# Side-chain replacements in a nanobody against an EthD domain-containing protein

The target is an EthD domain-containing protein from Sphingomonadaceae.

Target sequence: MITIHYCLHRKPGMNREDFAAYWRGPHAELVKSLADTLRIVRYVQNHGALAEVAAQMQAMRNTAEPFDGVAAITFDTPEDLVRGNTDPAAAQAQARLAQDEAQFIDIARSSIVFTTPLTVIG

Starting nanobody, numbered sequentially rather than by an antibody scheme: EVQLVESGGGVVQPGGSLRLSCAASGFSISRYYMYWYRQAAGIERELIASIFVSGNTLYVDSVKGRFTISRDNSENTMYLQMNSLRAEDTGLYYCAALDADADEDNLENPKLYWGQGTLVTVSS

A model of the two together, with the target as the first chain:
Amino acid sequence: MITIHYCLHRKPGMNREDFAAYWRGPHAELVKSLADTLRIVRYVQNHGALAEVAAQMQAMRNTAEPFDGVAAITFDTPEDLVRGNTDPAAAQAQARLAQDEAQFIDIARSSIVFTTPLTVIG
Amino acid sequence: EVQLVESGGGVVQPGGSLRLSCAASGFSISRYYMYWYRQAAGIERELIASIFVSGNTLYVDSVKGRFTISRDNSENTMYLQMNSLRAEDTGLYYCAALDADADEDNLENPKLYWGQGTLVTVSS
């Protein structure tokens, strides 16, 4: 299993509450409708929380600005992940997601990391 | 007990205007994020407009500048003003609502409520 972590910053000028509402509402609905076509096995939205603590940690540790959230998207195989390269319906679904993400995500400041989990304490 | 009822659909010529209403009952729209979706024949529903609790709005590009989402909290009603209508605007229009108070359970069970839809036909 492969998991993508999409680490998100909200679009400039959008407040945090509106970003979260769009993400858990319309965007989540779109992902659910496209999940079979894209072979998504699991979709988890990790919404930013504890903003005051996060700001204190950033200042103490001199880290970059916290993301507003992290989407965790899991696929069974790497082939399922790149399905849009060979399946026009999957390519169209990917384009629809990208278009919707531009409505509420600051794409240039956001990051994607591909991960496999290693549980150390569990 | 939560209900959304759309009205105001009809037949209109290209370039015309319509105003859709979404009357809510069983909750106060002031505490909900509200959305308009449309569904053309043979196509999945698409989000076209959003109005947040803050009053901020978002529109997809295909309707921006032509459609205006608004709400009247005292009437517990959301509106969609549609101007400069085109044939491709034909479809079934749904309102939807999302509780602004997050459910502790998780994102697997979001509380998105739907209306039944109102038909808009743009034809010459």
């Amino acid at each position: 299993m492969i998991t993508i972590h999409y680490c998100l910053h909200r679009k400039p000028g959008m407040n945090r509450e509106d970003f979260a509402a769009y993400w858990r509402g319309p965007h989540a609905e779109l992902v659910k409708s496209l999940a079979d076509t894209l072979r998504i096995v699991r979709y988890v939205q990790n919404h930013g929380a504890l903003a005051e603590v996060a700001a204190q940690m950033q200042a103490m540790r001199n880290t970059a600005e916290p993301f507003d959230g992290v989407a965790a998207i899991t696929f069974d195989t790497p082939e399922d992940l790149v399905r849009g390269n060979t399946d026009p319906a999957a390519a169209q679904a990917q384009a629809r997601l990208a278009q919707d993400e531009a409505q509420f995500i600051d794409i240039a400041r956001s990051s994607i990391v591909f991960t496999t989990p290693l549980t150390v304490i569990g | 007990e939560v209900q959304l009822v759309e009205s105001g659909g009809g037949v209109v010529q290209p370039g015309g205007s319509l105003r859709l209403s979404c009357a809510a009952s069983g909750f106060s729209i002031s505490r909900y994020y509200m959305y308009w979706y449309r569904q053309a024949a043979g196509i999945e529903r698409e989000l076209i407009a959003s109005i947040f609790v803050s009053g901020n709005t978002l529109y997809v590009d295909s309707v921006k500048g032509r459609f205006t989402i608004s709400r009247d909290n005292s009437e517990n009603t959301m509106y969609l003003q549609m101007n400069s209508l085109r044939a491709e605007d034909t479809g079934l229009y749904y309102c939807a609502a999302l509780d602004a108070d997050a459910d502790e359970d998780n994102l697997e069970n979001p509380k998105l409520y739907w209306g039944q839809g109102t038909l808009v036909t743009v034809s010459s």

All structures and outcomes described here are computed predictions, and none has been confirmed by experiment.

## Pro110Ala

Pro110Ala is predicted to leave the binder about as sticky toward the target as before. Proline at this CDR3 position only grazes target Arg24, as does alanine, while binder Tyr33 picks up a contact with target Asp18. The starting design remains the template, the best design so far, on which each candidate is built and against which it is judged.

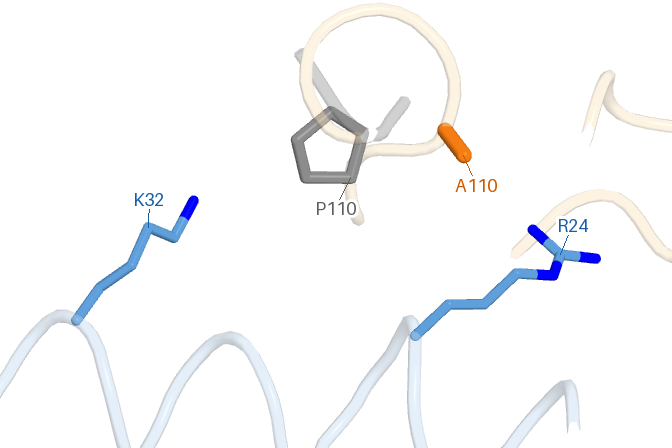
Pro110Ala beside target Arg24 and Lys32, with the old side chain in gray, the new one in orange and target residues in blue. Throughout, dashed lines are the polar contacts of just the one model drawn; the text follows the consensus of the predictions, so the two can differ.

## Phe52His/Leu107Ser

The Phe52His/Leu107Ser change severely hurts predicted binding. In CDR2, Phe52 lies against target Met14, Asp18, Ala21 and Tyr22, whereas histidine reaches only Asp18. In CDR3, serine gives up the packing of Leu107 against target Arg24 and His47. New hydrogen bonds from binder His52 and Tyr33 to target Asp18 apparently cannot repay the lost nonpolar contact, although the cost of each replacement cannot be separated.

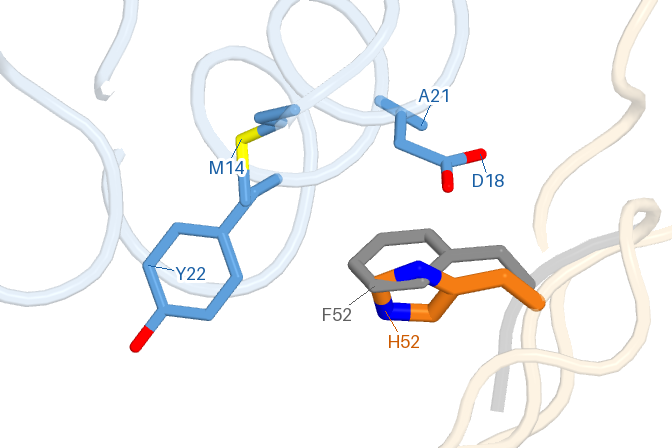
Phe52His with target Met14, Asp18, Ala21 and Tyr22.

## Tyr33Lys/Tyr59His

Tyr33Lys/Tyr59His counts as a heavy loser in predicted binding. In the template, Tyr33 of CDR1 rests on target Ala21, and Tyr59 of CDR2 just brushes target Gln103. The candidate cannot be placed reliably on the target, so its contacts offer no explanation. A charged lysine may be a poor partner for alanine's methyl group, but either replacement could be responsible.

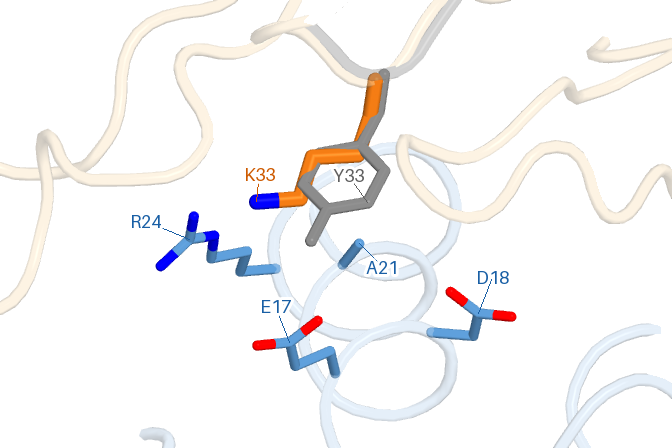
Tyr33Lys with target Glu17, Asp18, Ala21 and Arg24.

## Asp105Leu

Predicted affinity for the target improves after Asp105Leu. The CDR3 aspartate has no persistent partner, whereas leucine packs against target Leu50. Its neighbor Glu104 now meets target Ala49 and hydrogen-bonds to the backbone of target Leu50, and the backbone of binder Tyr59 bonds to target Gln103. The pairing of leucines plausibly anchors this stretch of CDR3 on the target loop. This candidate becomes the template.

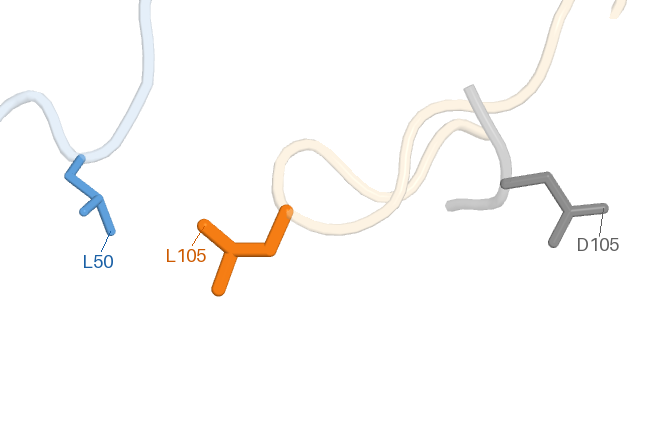
Asp105Leu beside target Leu50, with the old binder laid onto the new pose.

## Ser50Gly/Ala102Val

Variant Ser50Gly/Ala102Val has higher computed affinity than the template. Glycine removes a marginal CDR2 contact with target Tyr22, and valine in CDR3 skims target Arg24 much as alanine does. Elsewhere, binder Tyr33 gains packing on target Asp18, and binder Leu58 on target Gln103. The backbone bond from binder Tyr59 disappears, as does a salt bridge between binder Glu44 and target Arg96. These mixed shifts do not clearly explain the gain or assign it to either replacement. Both are carried forward.

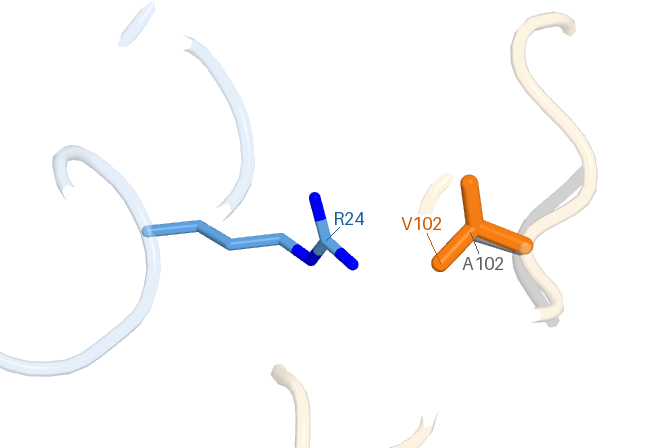
Ala102Val beside target Arg24.

## Tyr33His/Ser54Tyr

Tyr33His/Ser54Tyr is neutral for modelled binding. Binder Tyr33 here hydrogen-bonds to the backbone of target Glu17 and lies against target Asp18 and Ala21; histidine keeps only the Ala21 contact. In CDR2, Ser54Tyr trades a hydrogen bond to target Asp18 for packing on target Glu17, while binder Phe52 regains contact with target Ala21. Gains and losses may cancel, and the template stands.

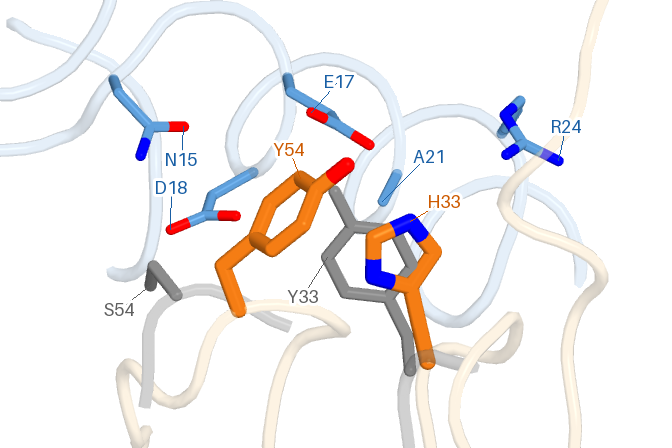
Tyr33His/Ser54Tyr with target Asn15, Glu17, Asp18, Ala21 and Arg24.

## Tyr33Ile/Phe52Lys

In the prediction, Tyr33Ile/Phe52Lys renders the binder less sticky toward the target. Isoleucine loses the tyrosine's contacts and scarcely reaches target Ala21. Lysine forms a salt bridge with target Asp18 but abandons target Met14 and Tyr22. Binder Ser54 also loses its hydrogen bond and binder Leu58 its packing, although Leu98 of CDR3 gains contact with target Gly25. The charge pair seems insufficient to offset the removal of both aromatic rings.

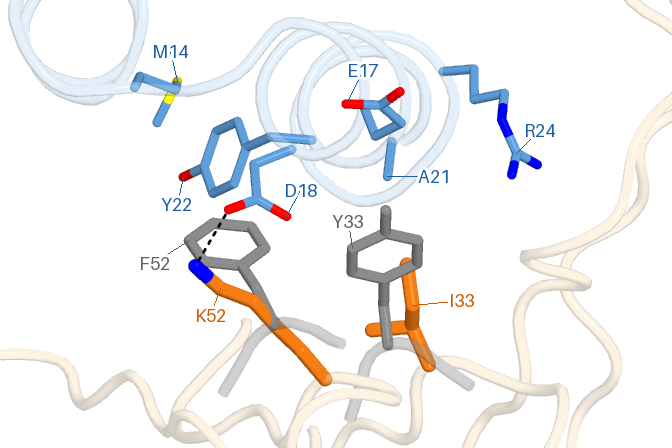
Tyr33Ile/Phe52Lys with target Met14, Glu17, Asp18, Ala21, Tyr22 and Arg24.

## Tyr33His/Pro110Ser

The Tyr33His/Pro110Ser change helps predicted binding. Histidine again keeps only target Ala21, while serine hydrogen-bonds to target Arg24, which the template's proline simply leans on. Binder Phe52 gains packing on target Ala21, and Tyr35 of CDR1 bonds to that residue's backbone. A hydroxyl suits arginine's hydrogen-bond donors, and the earlier candidate with His33 is neutral, so serine is a plausible source of the gain. Neither replacement is tested alone, however, and both enter the template.

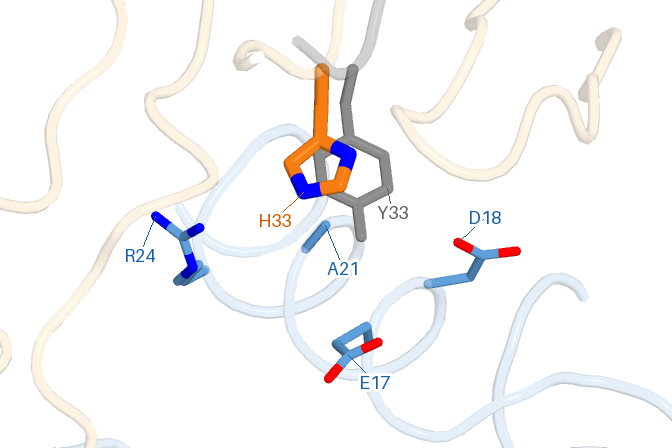
Tyr33His with target Glu17, Asp18, Ala21 and Arg24.

## Phe52Arg/Leu58Val

Phe52Arg/Leu58Val loses to the template by a wide margin in predicted binding. Binder Phe52 covers target Asp18, Ala21 and Tyr22, and Leu58, also in CDR2, presses on the same tyrosine. No dependable bound arrangement emerges for the candidate. Adding a charge while shortening the leucine may spoil the nonpolar cover around target Tyr22, but this is inferred from the old contacts alone.

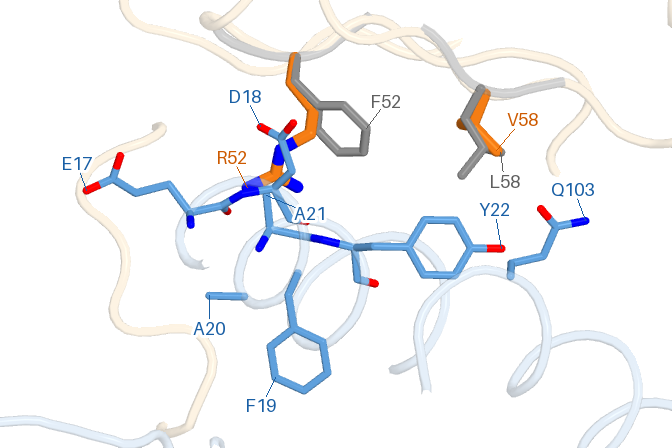
Phe52Arg/Leu58Val laid onto the template's pose, with target residues including Asp18, Ala21, Tyr22 and Gln103.

## Asp99Ser

Expected affinity is essentially unchanged after Asp99Ser. This CDR3 residue hydrogen-bonds to target Arg24 through its backbone, and serine preserves that bond, which probably explains the tolerance. Binder Val102 loses its packing on the same arginine without evident cost. The template keeps aspartate.

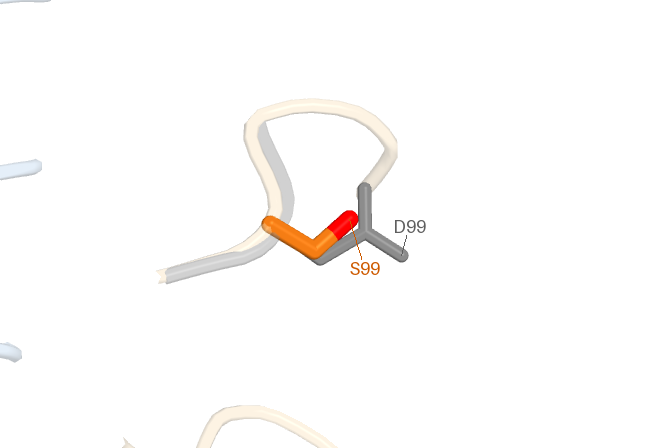
Asp99Ser, with no target residue close enough to be drawn.

## Phe52Trp/Leu112Thr

Variant Phe52Trp/Leu112Thr has lower predicted affinity than the template. Tryptophan retains target Asp18 and Tyr22 and reaches Met14, but it loses target Ala21, whose backbone bond with binder Tyr35 also disappears. In CDR3, Leu112 lies against target Gly25 and Glu29, whereas the shorter, more polar threonine makes no lasting contact. The bulkier ring, the missing leucine or both may account for the decline.

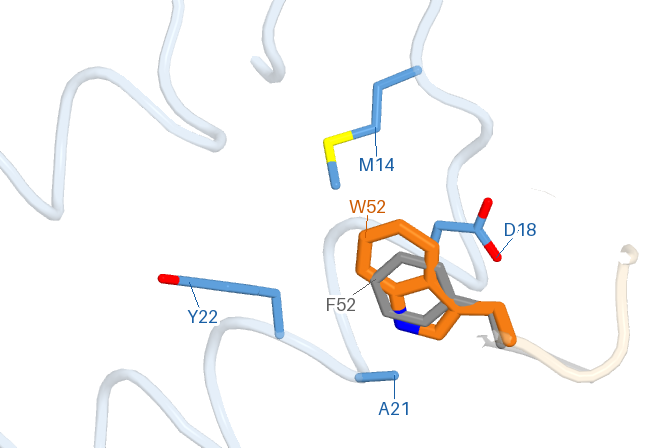
Phe52Trp with target Met14, Asp18, Ala21 and Tyr22.

## Phe52Lys

Phe52Lys is strongly unfavorable for modelled binding. With the ring that covers target Asp18, Ala21 and Tyr22 removed, the binder's position becomes uncertain. This candidate isolates position 52 and suggests that a flexible, charged chain cannot stand in for a flat nonpolar face, even beside an aspartate. The contacts do not explain why the penalty is smaller when the same lysine accompanies Tyr33Ile on an earlier template.

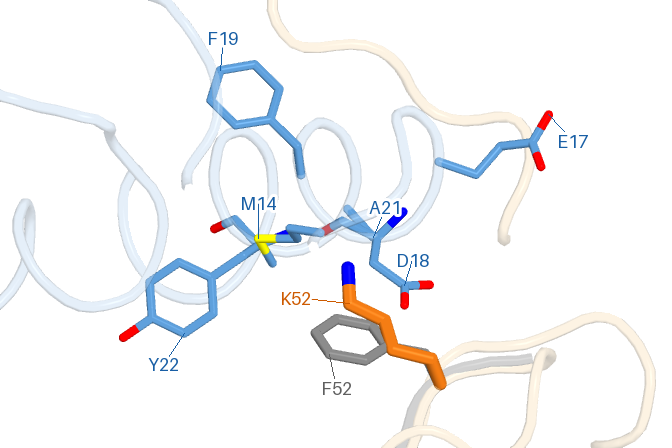
Phe52Lys laid onto the template's pose, with target residues including Met14, Asp18, Ala21 and Tyr22.

## Phe52Asn/Leu112Thr

Phe52Asn/Leu112Thr is expected to make the binder less sticky toward the target. Asparagine exchanges the ring's packing for a hydrogen bond to target Asp18, while binder Ser54 and Asn56 lose theirs to that residue. Binder Tyr35 loses its bond to target Ala21, and threonine again releases target Gly25 and Glu29. New packing between binder Glu44 and target Ser33 apparently falls short of covering these losses, to which both replacements may contribute.

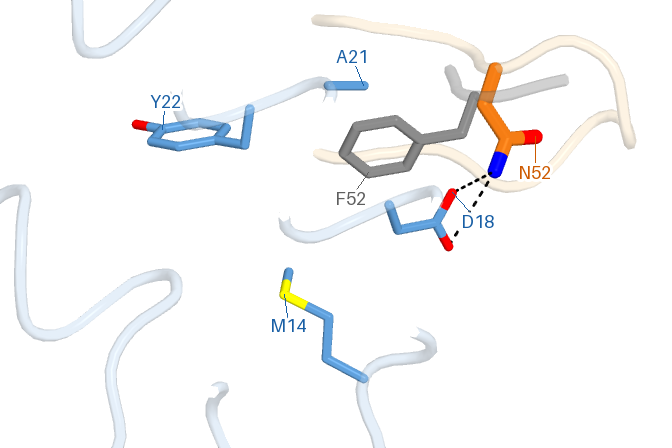
Phe52Asn with target Met14, Asp18, Ala21 and Tyr22.

## Asp99Tyr

The Asp99Tyr change is neutral for predicted binding, and the template stays. Tyrosine maintains the backbone hydrogen bond to target Arg24. Since aspartate, serine and tyrosine fare alike despite their differences in size and charge, this side chain probably contributes little to the interface.

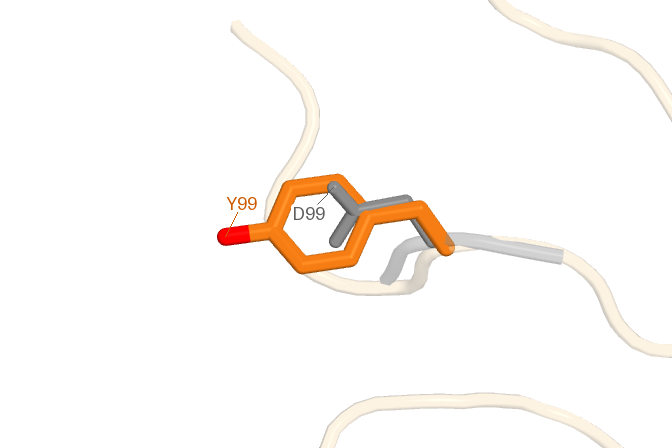
Asp99Tyr, with no target residue near enough to appear.

## Asn56Gly/Ala100Gly

Asn56Gly/Ala100Gly amounts to a draw with the template in computed binding. In CDR2, glycine reduces the hydrogen bond between Asn56 and target Asp18 to a glancing contact. In CDR3, position 100 only brushes target Arg24 with either residue. The asparagine's bond appears dispensable, perhaps because binder Ser54 engages the same carboxylate. Neither replacement is retained.

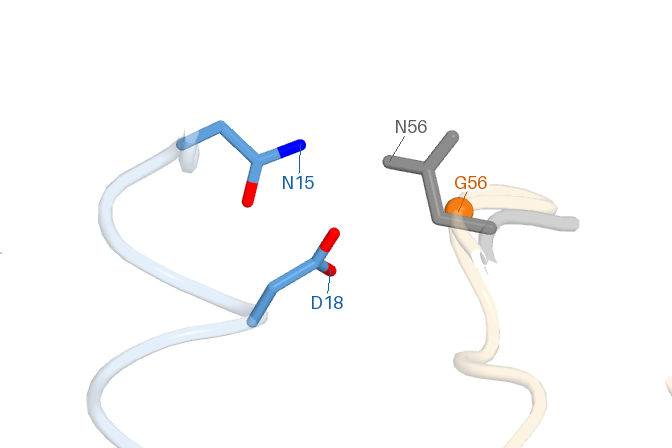
Asn56Gly beside target Asn15 and Asp18.

## Val53Ser

Predicted affinity stays about the same after Val53Ser. Neither valine nor serine at this CDR2 position makes sustained contact with the target, so the change in polarity presumably goes unfelt at the interface. The template is unchanged.

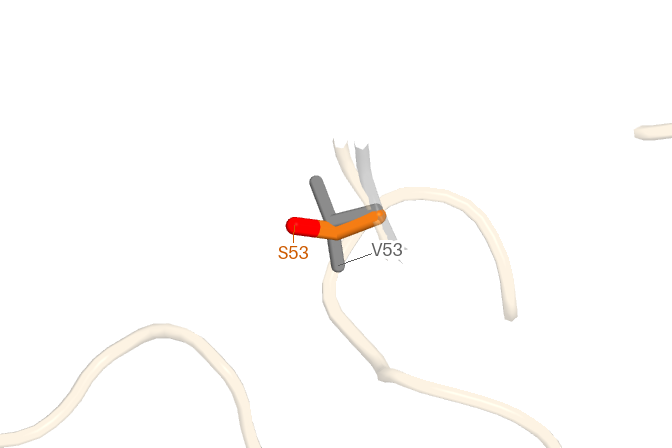
Val53Ser, with no target residue close enough to be shown.

## The resulting design and the target's preferences

The best design in the series carries Tyr33His/Ser50Gly/Ala102Val/Asp105Leu/Pro110Ser. It ranks far above the starting nanobody in predicted binding, and its interface is modelled with confidence.

Final sequence: EVQLVESGGGVVQPGGSLRLSCAASGFSISRYHMYWYRQAAGIERELIAGIFVSGNTLYVDSVKGRFTISRDNSENTMYLQMNSLRAEDTGLYYCAALDADVDELNLENSKLYWGQGTLVTVSS

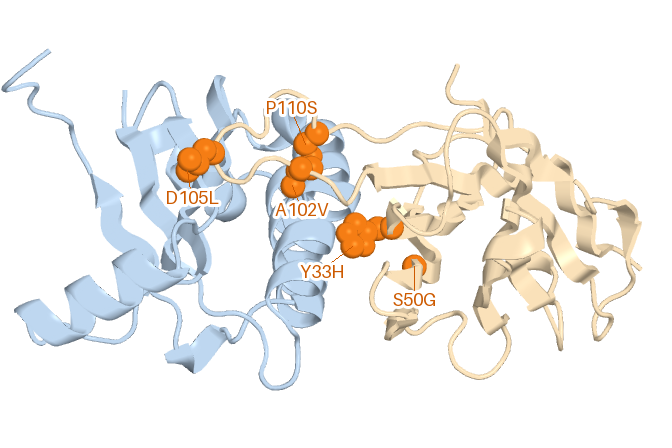
The final complex, with the target in pale blue, the binder in pale orange and side chains that differ from the start as orange spheres.

The predictions favor a binder that covers the target's helical surface with aromatic and aliphatic side chains. Binder Phe52 is central, lying over target Asp18, Ala21 and Tyr22. Binder Leu58 and framework Leu47 add cover on target Tyr22, and binder His33 and Leu98 on target Ala21. Binder Tyr35 and Leu47 meet target Pro26, while binder Leu112 and framework Trp114 rest against target Glu29.

On the target loop, the predictions favor leucine at binder position 105, against target Leu50; this is the only gain traced to a single replacement. Binder Glu104 and Leu107 flank it, meeting target Ala49 and His47 respectively. Hydrogen bonds complement the packing: binder Tyr35 bonds to the backbone of target Ala21, binder Ser54 and Asn56 to target Asp18, and binder Ser110 and the backbone at position 99 to target Arg24. The binder's His33 with Ser110, and its Gly50 with Val102, are supported only as pairs.

Binder positions 53 and 99 tolerate the replacements tried, as do 54, 56 and 100 in combination. The predictions chiefly disfavor replacing Phe52, since every candidate that does so falls behind, even when it gains a hydrogen bond or salt bridge to target Asp18. With less certainty, because these come only in pairs, they also disfavor lysine or isoleucine at binder position 33 and shorter side chains in place of binder Leu58, Leu107 or Leu112.